# Substitutions in a nanobody directed at a bacterial GST N-terminal domain-containing protein

Target, a bacterial GST N-terminal domain-containing protein: MNEPIHHGPLILYIKVGCGYCAKVLQAGQELGLVFDLKTVANPAVAEELIARGGKRQMPYLVDVDAGVEMYESDAIVEYLHQKFGPKE

Starting nanobody (VHH), numbered sequentially along the chain: QVQLVESGGGLVQAGGSLRLSCAASGSTDGVNRMGWYRQAPGKQRELVAAISNDGEAHYGDFVKGRFTISRGNAKNTVYLQMNSLSVEDTAVYYCAAKKLLTSYGIRVYWGQGTQVTVSS

Modelled complex:
């Protein structure tokens, strides 16, 4: 049975229609991860993103328990596979 | 790593003011952004204010001009001036320092938190 894995909170800032965001979402689905999604269509979310990371750029990942945040879809995908992937 | 020490919290009457302080020490090379977050019981931690090394400041929507984040003369020190406080501002206030690990990766360090209690 394919079960969701247990993990701490993962927040992902996204923009609707963003192909880079879709890449991260697909990686998360393949790894059994659940994101707390925040869309920058909400202006307050966009301000929150800039305050956290310094620029209005999506996707942006927050790994709450690890105290790690990052831009860049390819970097985020690599991070998720390294942390949650099947081979350590 | 990075250690953060907050101070300045306490009990204050509604309409009053407090000034919070936070100093970062340890391996602070690469810290490029500091800020304040708050958490009330049963609520998620929320952004209050953040400031970059260049002095650019950003505030949570609820601040509405009442709070000001500033950098101190000492490197890696920030203050939060809180004016016109109301009961809704009661929370634990946490300092955060953000350190660049790579061009896109960021490590977040947290302080222990300082309690702010606003009474009527």
């Amino acid at each position: 049975m394919n079960e969701p894995i247990h993990h701490g909170p993962l927040i992902l800032y996204i923009k609707v229609g963003c192909g880079y965001c879709a890449k991260v979402l697909q990686a998360g689905q393949e790894l059994g991860l659940v994101f707390d999604l925040k869309t920058v269509a909400n202006p307050a979310v966009a301000e929150e993103l800039i305050a956290r990371g310094g620029k209005r750029q999506m996707p942006y990942l927050v790994d709450v328990d690890a105290g790690v945040e990052m831009y860049e879809s390819d970097a985020i995908v690599e991070y998720l596979h390294q942390k949650f992937g099947p081979k350590e | 790593q990075v250690q953060l020490v907050e101070s300045g919290g306490g009990l204050v009457q509604a309409g009053g003011s407090l000034r919070l302080s936070c100093a970062a020490s340890g391996s602070t090379d690469g810290v490029n952004r500091m800020g304040w977050y708050r958490q009330a019981p049963g609520k998620q931690r929320e952004l209050v204010a953040a400031i970059s090394n260049d002095g650019e400041a950003h505030y949570g929507d609820f601040v509405k001009g009442r709070f000001t984040i500033s950098r101190g003369n000492a490197k890696n020190t920030v203050y939060l001036q809180m004016n016109s406080l109301s009961v809704e501002d009661t929370a634990v206030y946490y300092c955060a320092a953000k350190k660049l690990l790579t061009s896109y990766g960021i490590r977040v360090y947290w302080g222990q938190g300082t309690q702010v209690t606003v009474s009527s």

All structures and effects on binding described here are computed predictions, plausible but not measured.

## K98H

The predicted verdict on the K98H variant is strongly detrimental. In the starting design, CDR3 residue Lys98 forms a salt bridge with target Glu69 and a hydrogen bond to the backbone of target Arg52, whose positive charge lies close to its own. With histidine, the nanobody has no reliable placement. A shorter, mostly neutral side chain presumably gives up the salt bridge without compensation in this background, and the starting design remains the running best.

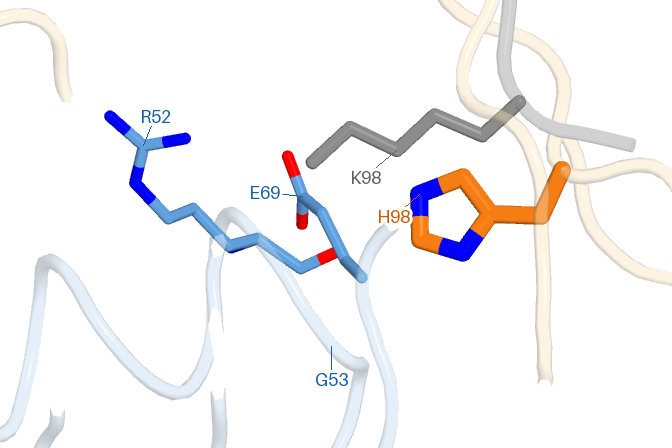
K98H with target Arg52, Gly53 and Glu69, showing the old side chain in gray, the new one in orange and target residues in blue. Dashes in these pictures mark polar contacts in a single prediction; the text follows the consensus of the predictions, so the two can differ.

## R33Q+A50H

In this binder, R33Q+A50H is predicted to reduce binding sharply. CDR1 residue Arg33 originally skirts target Ile50 through Gly54, and CDR2 residue Ala50 rests against target Ala51. The variant yields no dependable complex. Histidine may be too large for the space beside target Ala51, or the arginine may matter more than its light contact suggests, but the two effects cannot be separated.

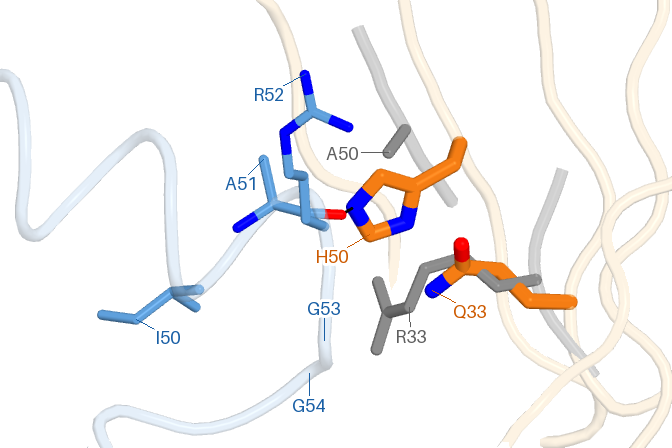
R33Q+A50H with the target segment from Ile50 to Gly54.

## Y104L+R107Y

With Y104L+R107Y present, the binder's hold on the target is expected to loosen greatly. In CDR3, Tyr104 makes a main-chain hydrogen bond with target Tyr71 and lies against target Tyr71, Glu72 and Ala75, while Arg107 only grazes target Ala66 through Val68. The variant's binding mode is uncertain. Loss of the broad aromatic surface is a plausible cause, although the change at position 107 may contribute.

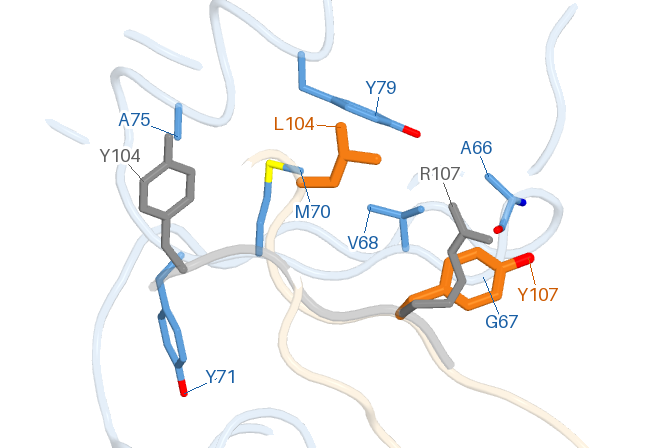
Y104L+R107Y laid onto the earlier design's pose, with target residues including Ala66, Val68, Tyr71 and Ala75.

## V108R

V108R probably impairs binding severely, according to the prediction. CDR3 residue Val108 pairs its backbone with that of target Gly67 and sits against target Gly67 and Glu69. Arginine might seem a good partner for the glutamate, yet no convincing complex emerges. A compact, β-branched residue likely supports this strand pairing better than a long, charged one.

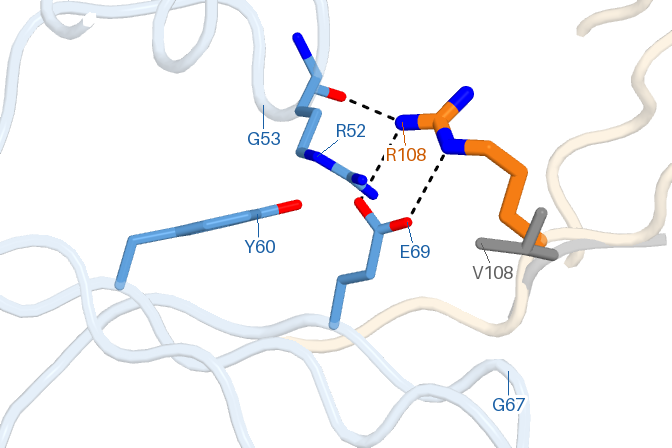
V108R with target Arg52, Gly53, Tyr60, Gly67 and Glu69.

## H58M

The H58M variant is computed to be highly detrimental. CDR2 residue His58 lies against Ile50 and Ala51 of a target helix, and with methionine the nanobody cannot be positioned with confidence. A flexible, nonpolar chain appears to be a poor substitute for the compact, polar ring.

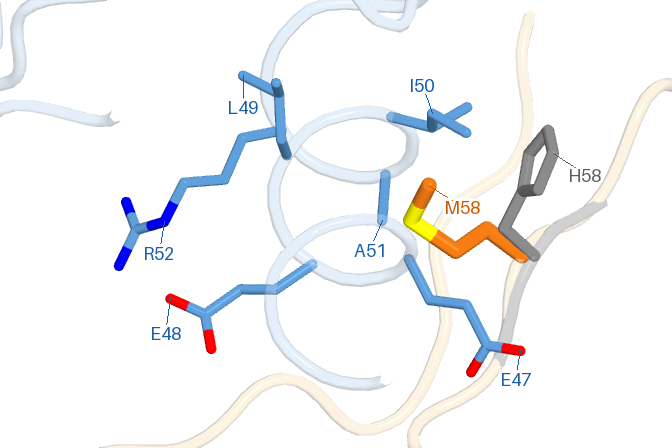
H58M superposed on the earlier design's pose, with target Glu47 through Arg52.

## K98H+I106S

In this binder, K98H+I106S boosts predicted binding greatly, and the variant becomes the running best. Binder His98 keeps the hydrogen bond to the backbone of target Arg52 and now packs against that residue. Both the salt bridge to target Glu69 and the close approach of like charges disappear. Ser106, in CDR3, retains the main-chain hydrogen bond with target Glu69 but gives up the isoleucine's packing there. Binder Arg33 also settles against target Arg52.

Because K98H alone is strongly unfavorable, Ser106 makes the difference when histidine is present. The smaller, polar serine may leave room for the ring, or keep target Glu69 better solvated once its lysine partner is gone. The effect of I106S alone is unknown, and both substitutions are carried forward.

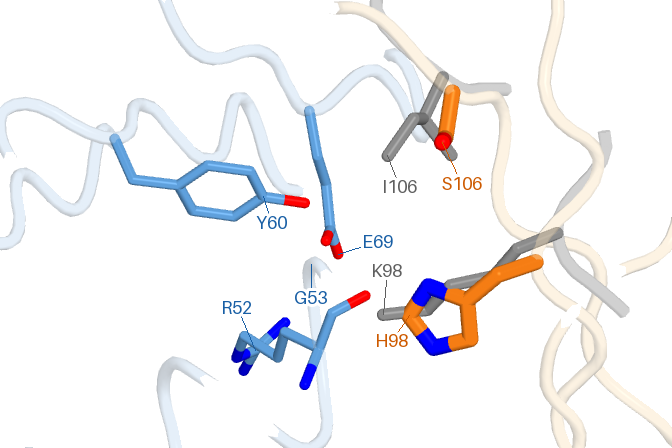
K98H+I106S with target Arg52, Gly53, Tyr60 and Glu69.

## V31I+L101I

With V31I+L101I in place, the binder's predicted hold stays about the same. Neither position 31 in CDR1 nor position 101 in CDR3 makes persistent contact with the target, before or after, which probably explains the tolerance. These conservative substitutions are not retained.

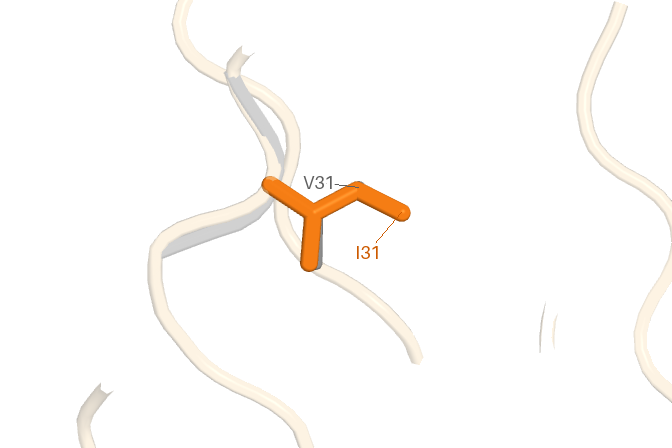
V31I, with no target residue near enough to be drawn.

## H98Y

H98Y probably impairs binding, as modelled. Binder Tyr98 lies against target Arg52 and Glu69 but lacks the histidine's hydrogen bond to the Arg52 backbone, and binder Arg33 loses its packing on that arginine. The larger ring apparently does not repay these losses, so His98 stays.

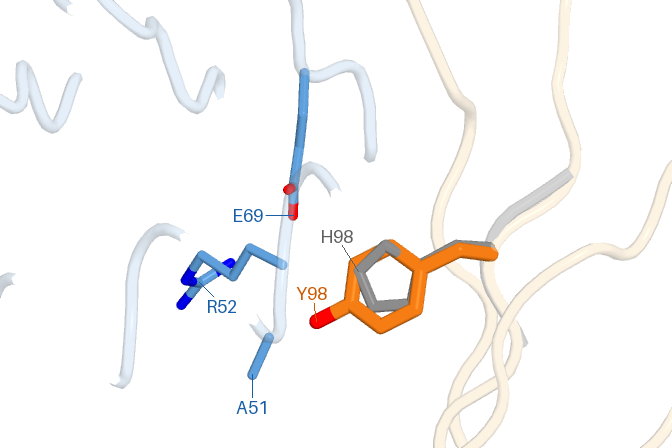
H98Y with target Ala51, Arg52 and Glu69.

## R33D

For the R33D variant, the computed verdict is strongly detrimental. Binder Arg33 leans on target Arg52 in the running best, whereas aspartate leaves the complex poorly defined. Charge complementarity alone would suggest a gain. The long arginine side chain may instead supply a fit along the end of the target helix that a short carboxylate cannot.

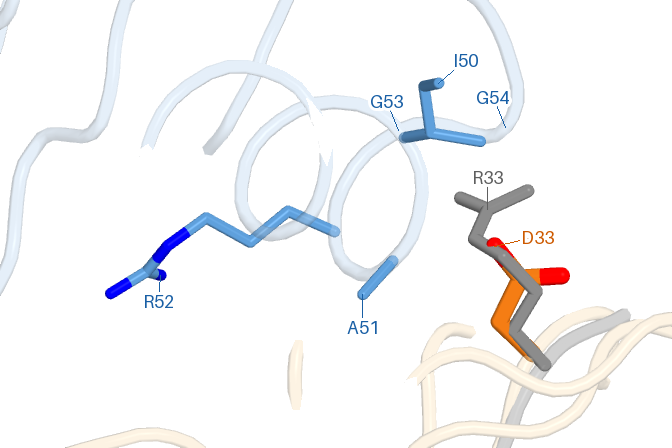
R33D laid onto the earlier design's pose, with target Ile50 through Gly54.

## Y59F

In this binder, Y59F is not predicted to alter binding appreciably. Either ring at this CDR2 position only brushes target Glu47, so the hydroxyl seems dispensable. The running best keeps Tyr59.

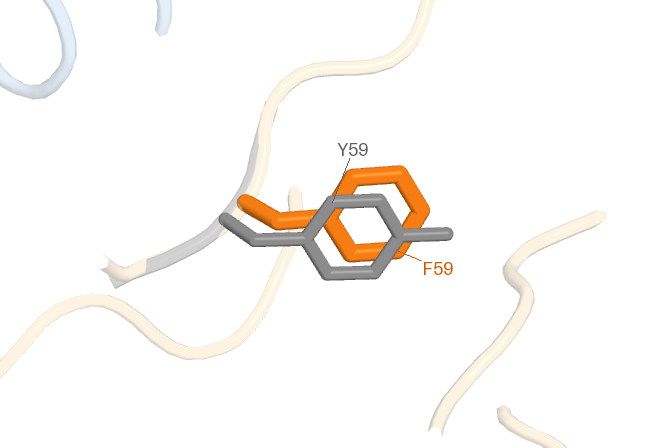
Y59F, with no target residue close enough to appear.

## A50S+Y59R

When A50S+Y59R is present, the binder's grip is expected to remain much as it is. Binder Ser50 preserves the packing against target Ala51 and adds a hydrogen bond to its backbone, while binder Arg59, like the tyrosine, scarcely reaches target Glu47. Binder Arg33 no longer packs against target Arg52, which may offset the new bond. Neither substitution is kept.

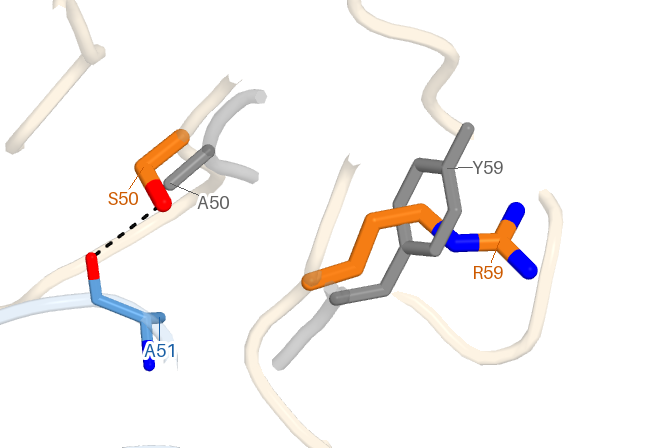
A50S+Y59R with target Ala51.

## A57M+S106R

A57M+S106R is predicted to impair binding severely. CDR2 residue Ala57 has only marginal contact with target Glu47, whereas binder Ser106 pairs with the backbone of target Glu69. The variant adopts no trustworthy binding mode. Arginine at position 106 could crowd binder His98 and bring positive charge near target Arg52, but a contribution from the methionine cannot be excluded.

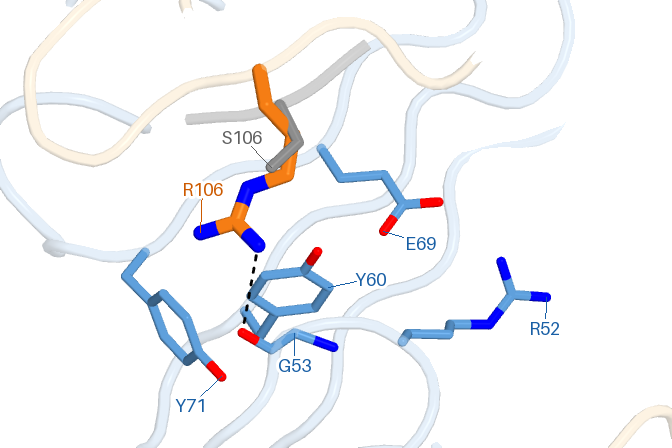
S106R with target Arg52, Gly53, Tyr60, Glu69 and Tyr71.

## G105V

The predicted verdict on the G105V variant is beneficial. CDR3 residue Gly105 hardly meets target Glu69 and Met70, whereas valine packs against Met70. The gain plausibly reflects this hydrophobic contact, and a β-branched residue may also steady the extended backbone between binder Tyr104 and Ser106. G105V joins K98H and I106S in the running best.

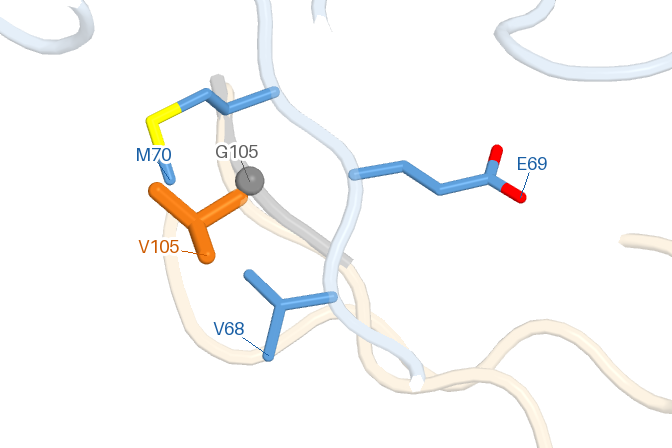
G105V with target Val68, Glu69 and Met70.

## R33Y

In this binder, R33Y greatly reduces modelled binding. Binder Arg33 now makes only glancing contact with target Ile50 through Gly54, yet tyrosine leaves the nanobody without a well-defined placement. Such light contacts do not explain so large a loss, although a rigid ring may fit poorly where a flexible chain can adapt.

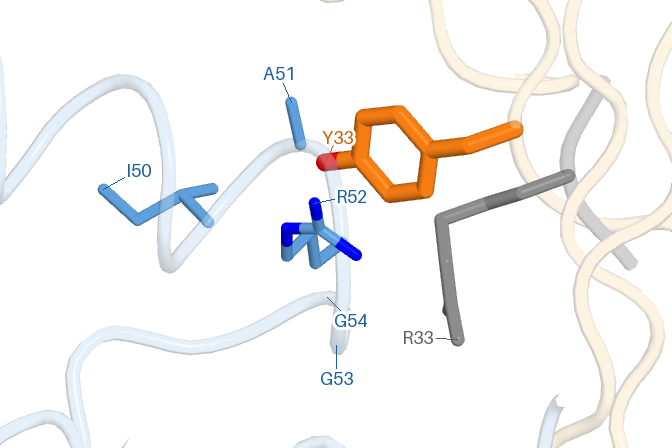
R33Y with target Ile50 through Gly54.

## Y59I

With Y59I present, the binder's hold is expected to loosen. Binder Tyr59 grazes target Glu47, and isoleucine has no lasting target contact. This small difference hardly accounts for the outcome, which may reflect an indirect effect of β-branching next to binder His58.

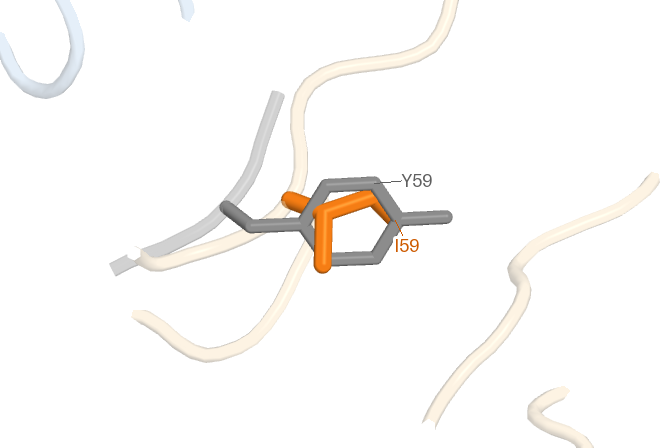
Y59I, with no target residue within drawing range.

## H58Y+V105Y

H58Y+V105Y probably impairs binding greatly, by the computed comparison. In the running best, binder His58 hydrogen-bonds to target Glu47 and lies against target Glu47, Ile50 and Ala51. Tyr58 loses both that bond and the Ile50 contact. Packing also disappears between binder Leu47 and target Glu48, and between binder Ala50 and target Ala51. Binder Tyr105, by contrast, keeps the contact with target Met70 and adds target Val68. The pattern suggests that the larger ring at position 58 disturbs the fit against the helix, although neither substitution is examined alone.

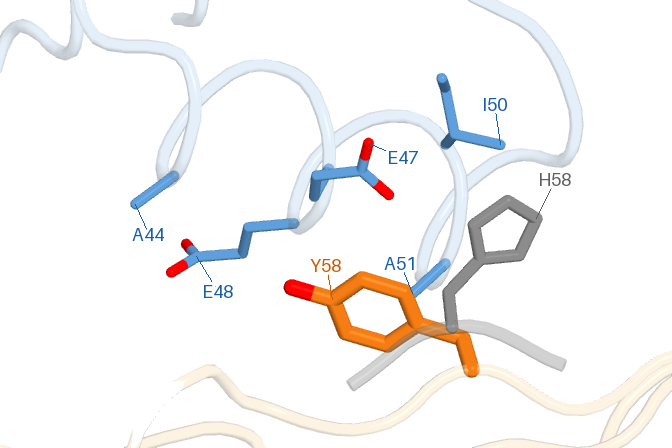
H58Y with target Ala44, Glu47, Glu48, Ile50 and Ala51.

## A50G+Y59D

The A50G+Y59D variant is computed to be essentially inconsequential. Binder Gly50 retains only a trace of the alanine's contact with target Ala51, and binder Asp59, like the tyrosine, stays at the fringe of target Glu47. Binder Arg33 gains a hydrogen bond to the backbone of target Ile50, perhaps compensating for the missing methyl group. The running best is unchanged.

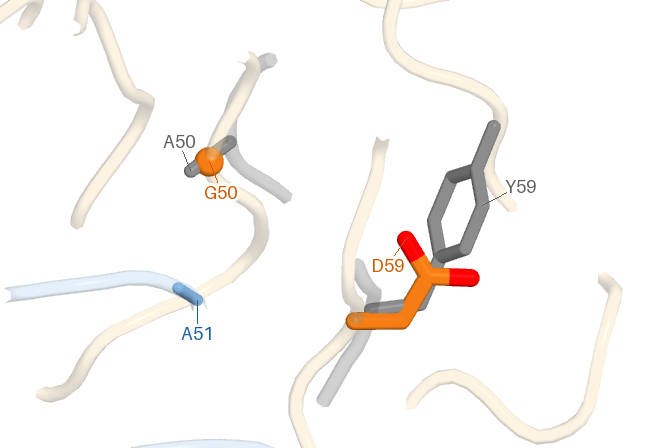
A50G+Y59D with target Ala51.

## R33H+Y104H

In this binder, R33H+Y104H is predicted to reduce binding sharply. Binder His33 replaces the arginine's light contacts with hydrogen bonds to the backbone of target Ala51 and Arg52. Binder His104 keeps the tyrosine's main-chain bond with target Tyr71 and its packing against target Tyr71 and Glu72. The contacts therefore do not explain the loss, which cannot be assigned to either substitution.

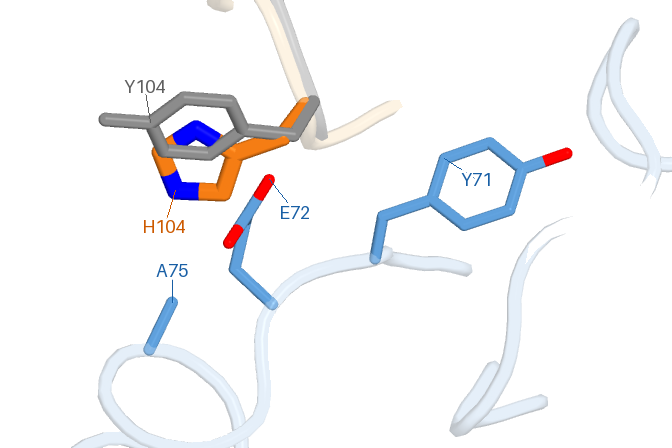
Y104H with target Tyr71, Glu72 and Ala75.

## K98H+G105V+I106S

The best design overall carries K98H+G105V+I106S. It has a confidently modelled interface and is predicted to bind far better than the starting nanobody.

Final sequence: QVQLVESGGGLVQAGGSLRLSCAASGSTDGVNRMGWYRQAPGKQRELVAAISNDGEAHYGDFVKGRFTISRGNAKNTVYLQMNSLSVEDTAVYYCAAHKLLTSYVSRVYWGQGTQVTVSS

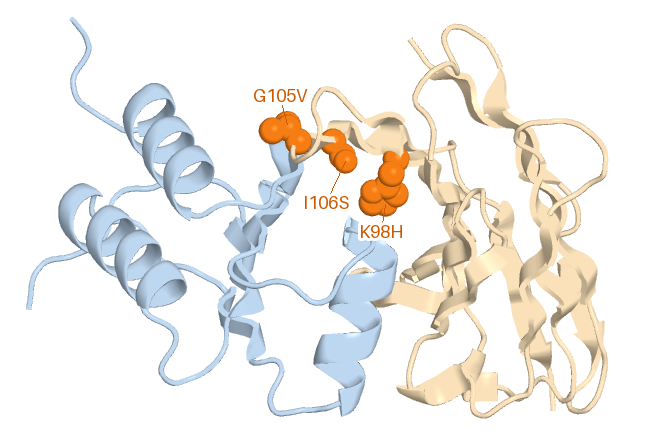
The whole final complex, with the target in pale blue, the binder in pale orange and the side chains changed by K98H+G105V+I106S as orange spheres.

The predictions favor a binder whose CDR3 runs along the target strand, with Tyr104, Ser106 and Val108 making main-chain hydrogen bonds to target Tyr71, Glu69 and Gly67, respectively. They support keeping tyrosine at position 104 and compact valine at 108, and placing a modest hydrophobic side chain at 105 against target Met70. At position 98 they favor histidine bonded to the backbone of target Arg52, provided that small, polar serine accompanies it at 106.

Against the target helix, the favored binder keeps His58 for its packing and its hydrogen bond to target Glu47, a small residue at position 50 facing target Ala51, and arginine at 33. Framework Leu47 adds contact with target Glu48 and Ala51, and framework Asp61 with target Ala44.

The predictions argue against replacing binder Arg33 or His58, and against tyrosine at 98, arginine at 108 and isoleucine at the otherwise tolerant position 59. Histidine at 50, arginine at 106 and replacements of Tyr104 are also suspect, though seen only in paired substitutions. On this target, an added hydrogen bond or a seemingly complementary charge does not by itself ensure better predicted binding.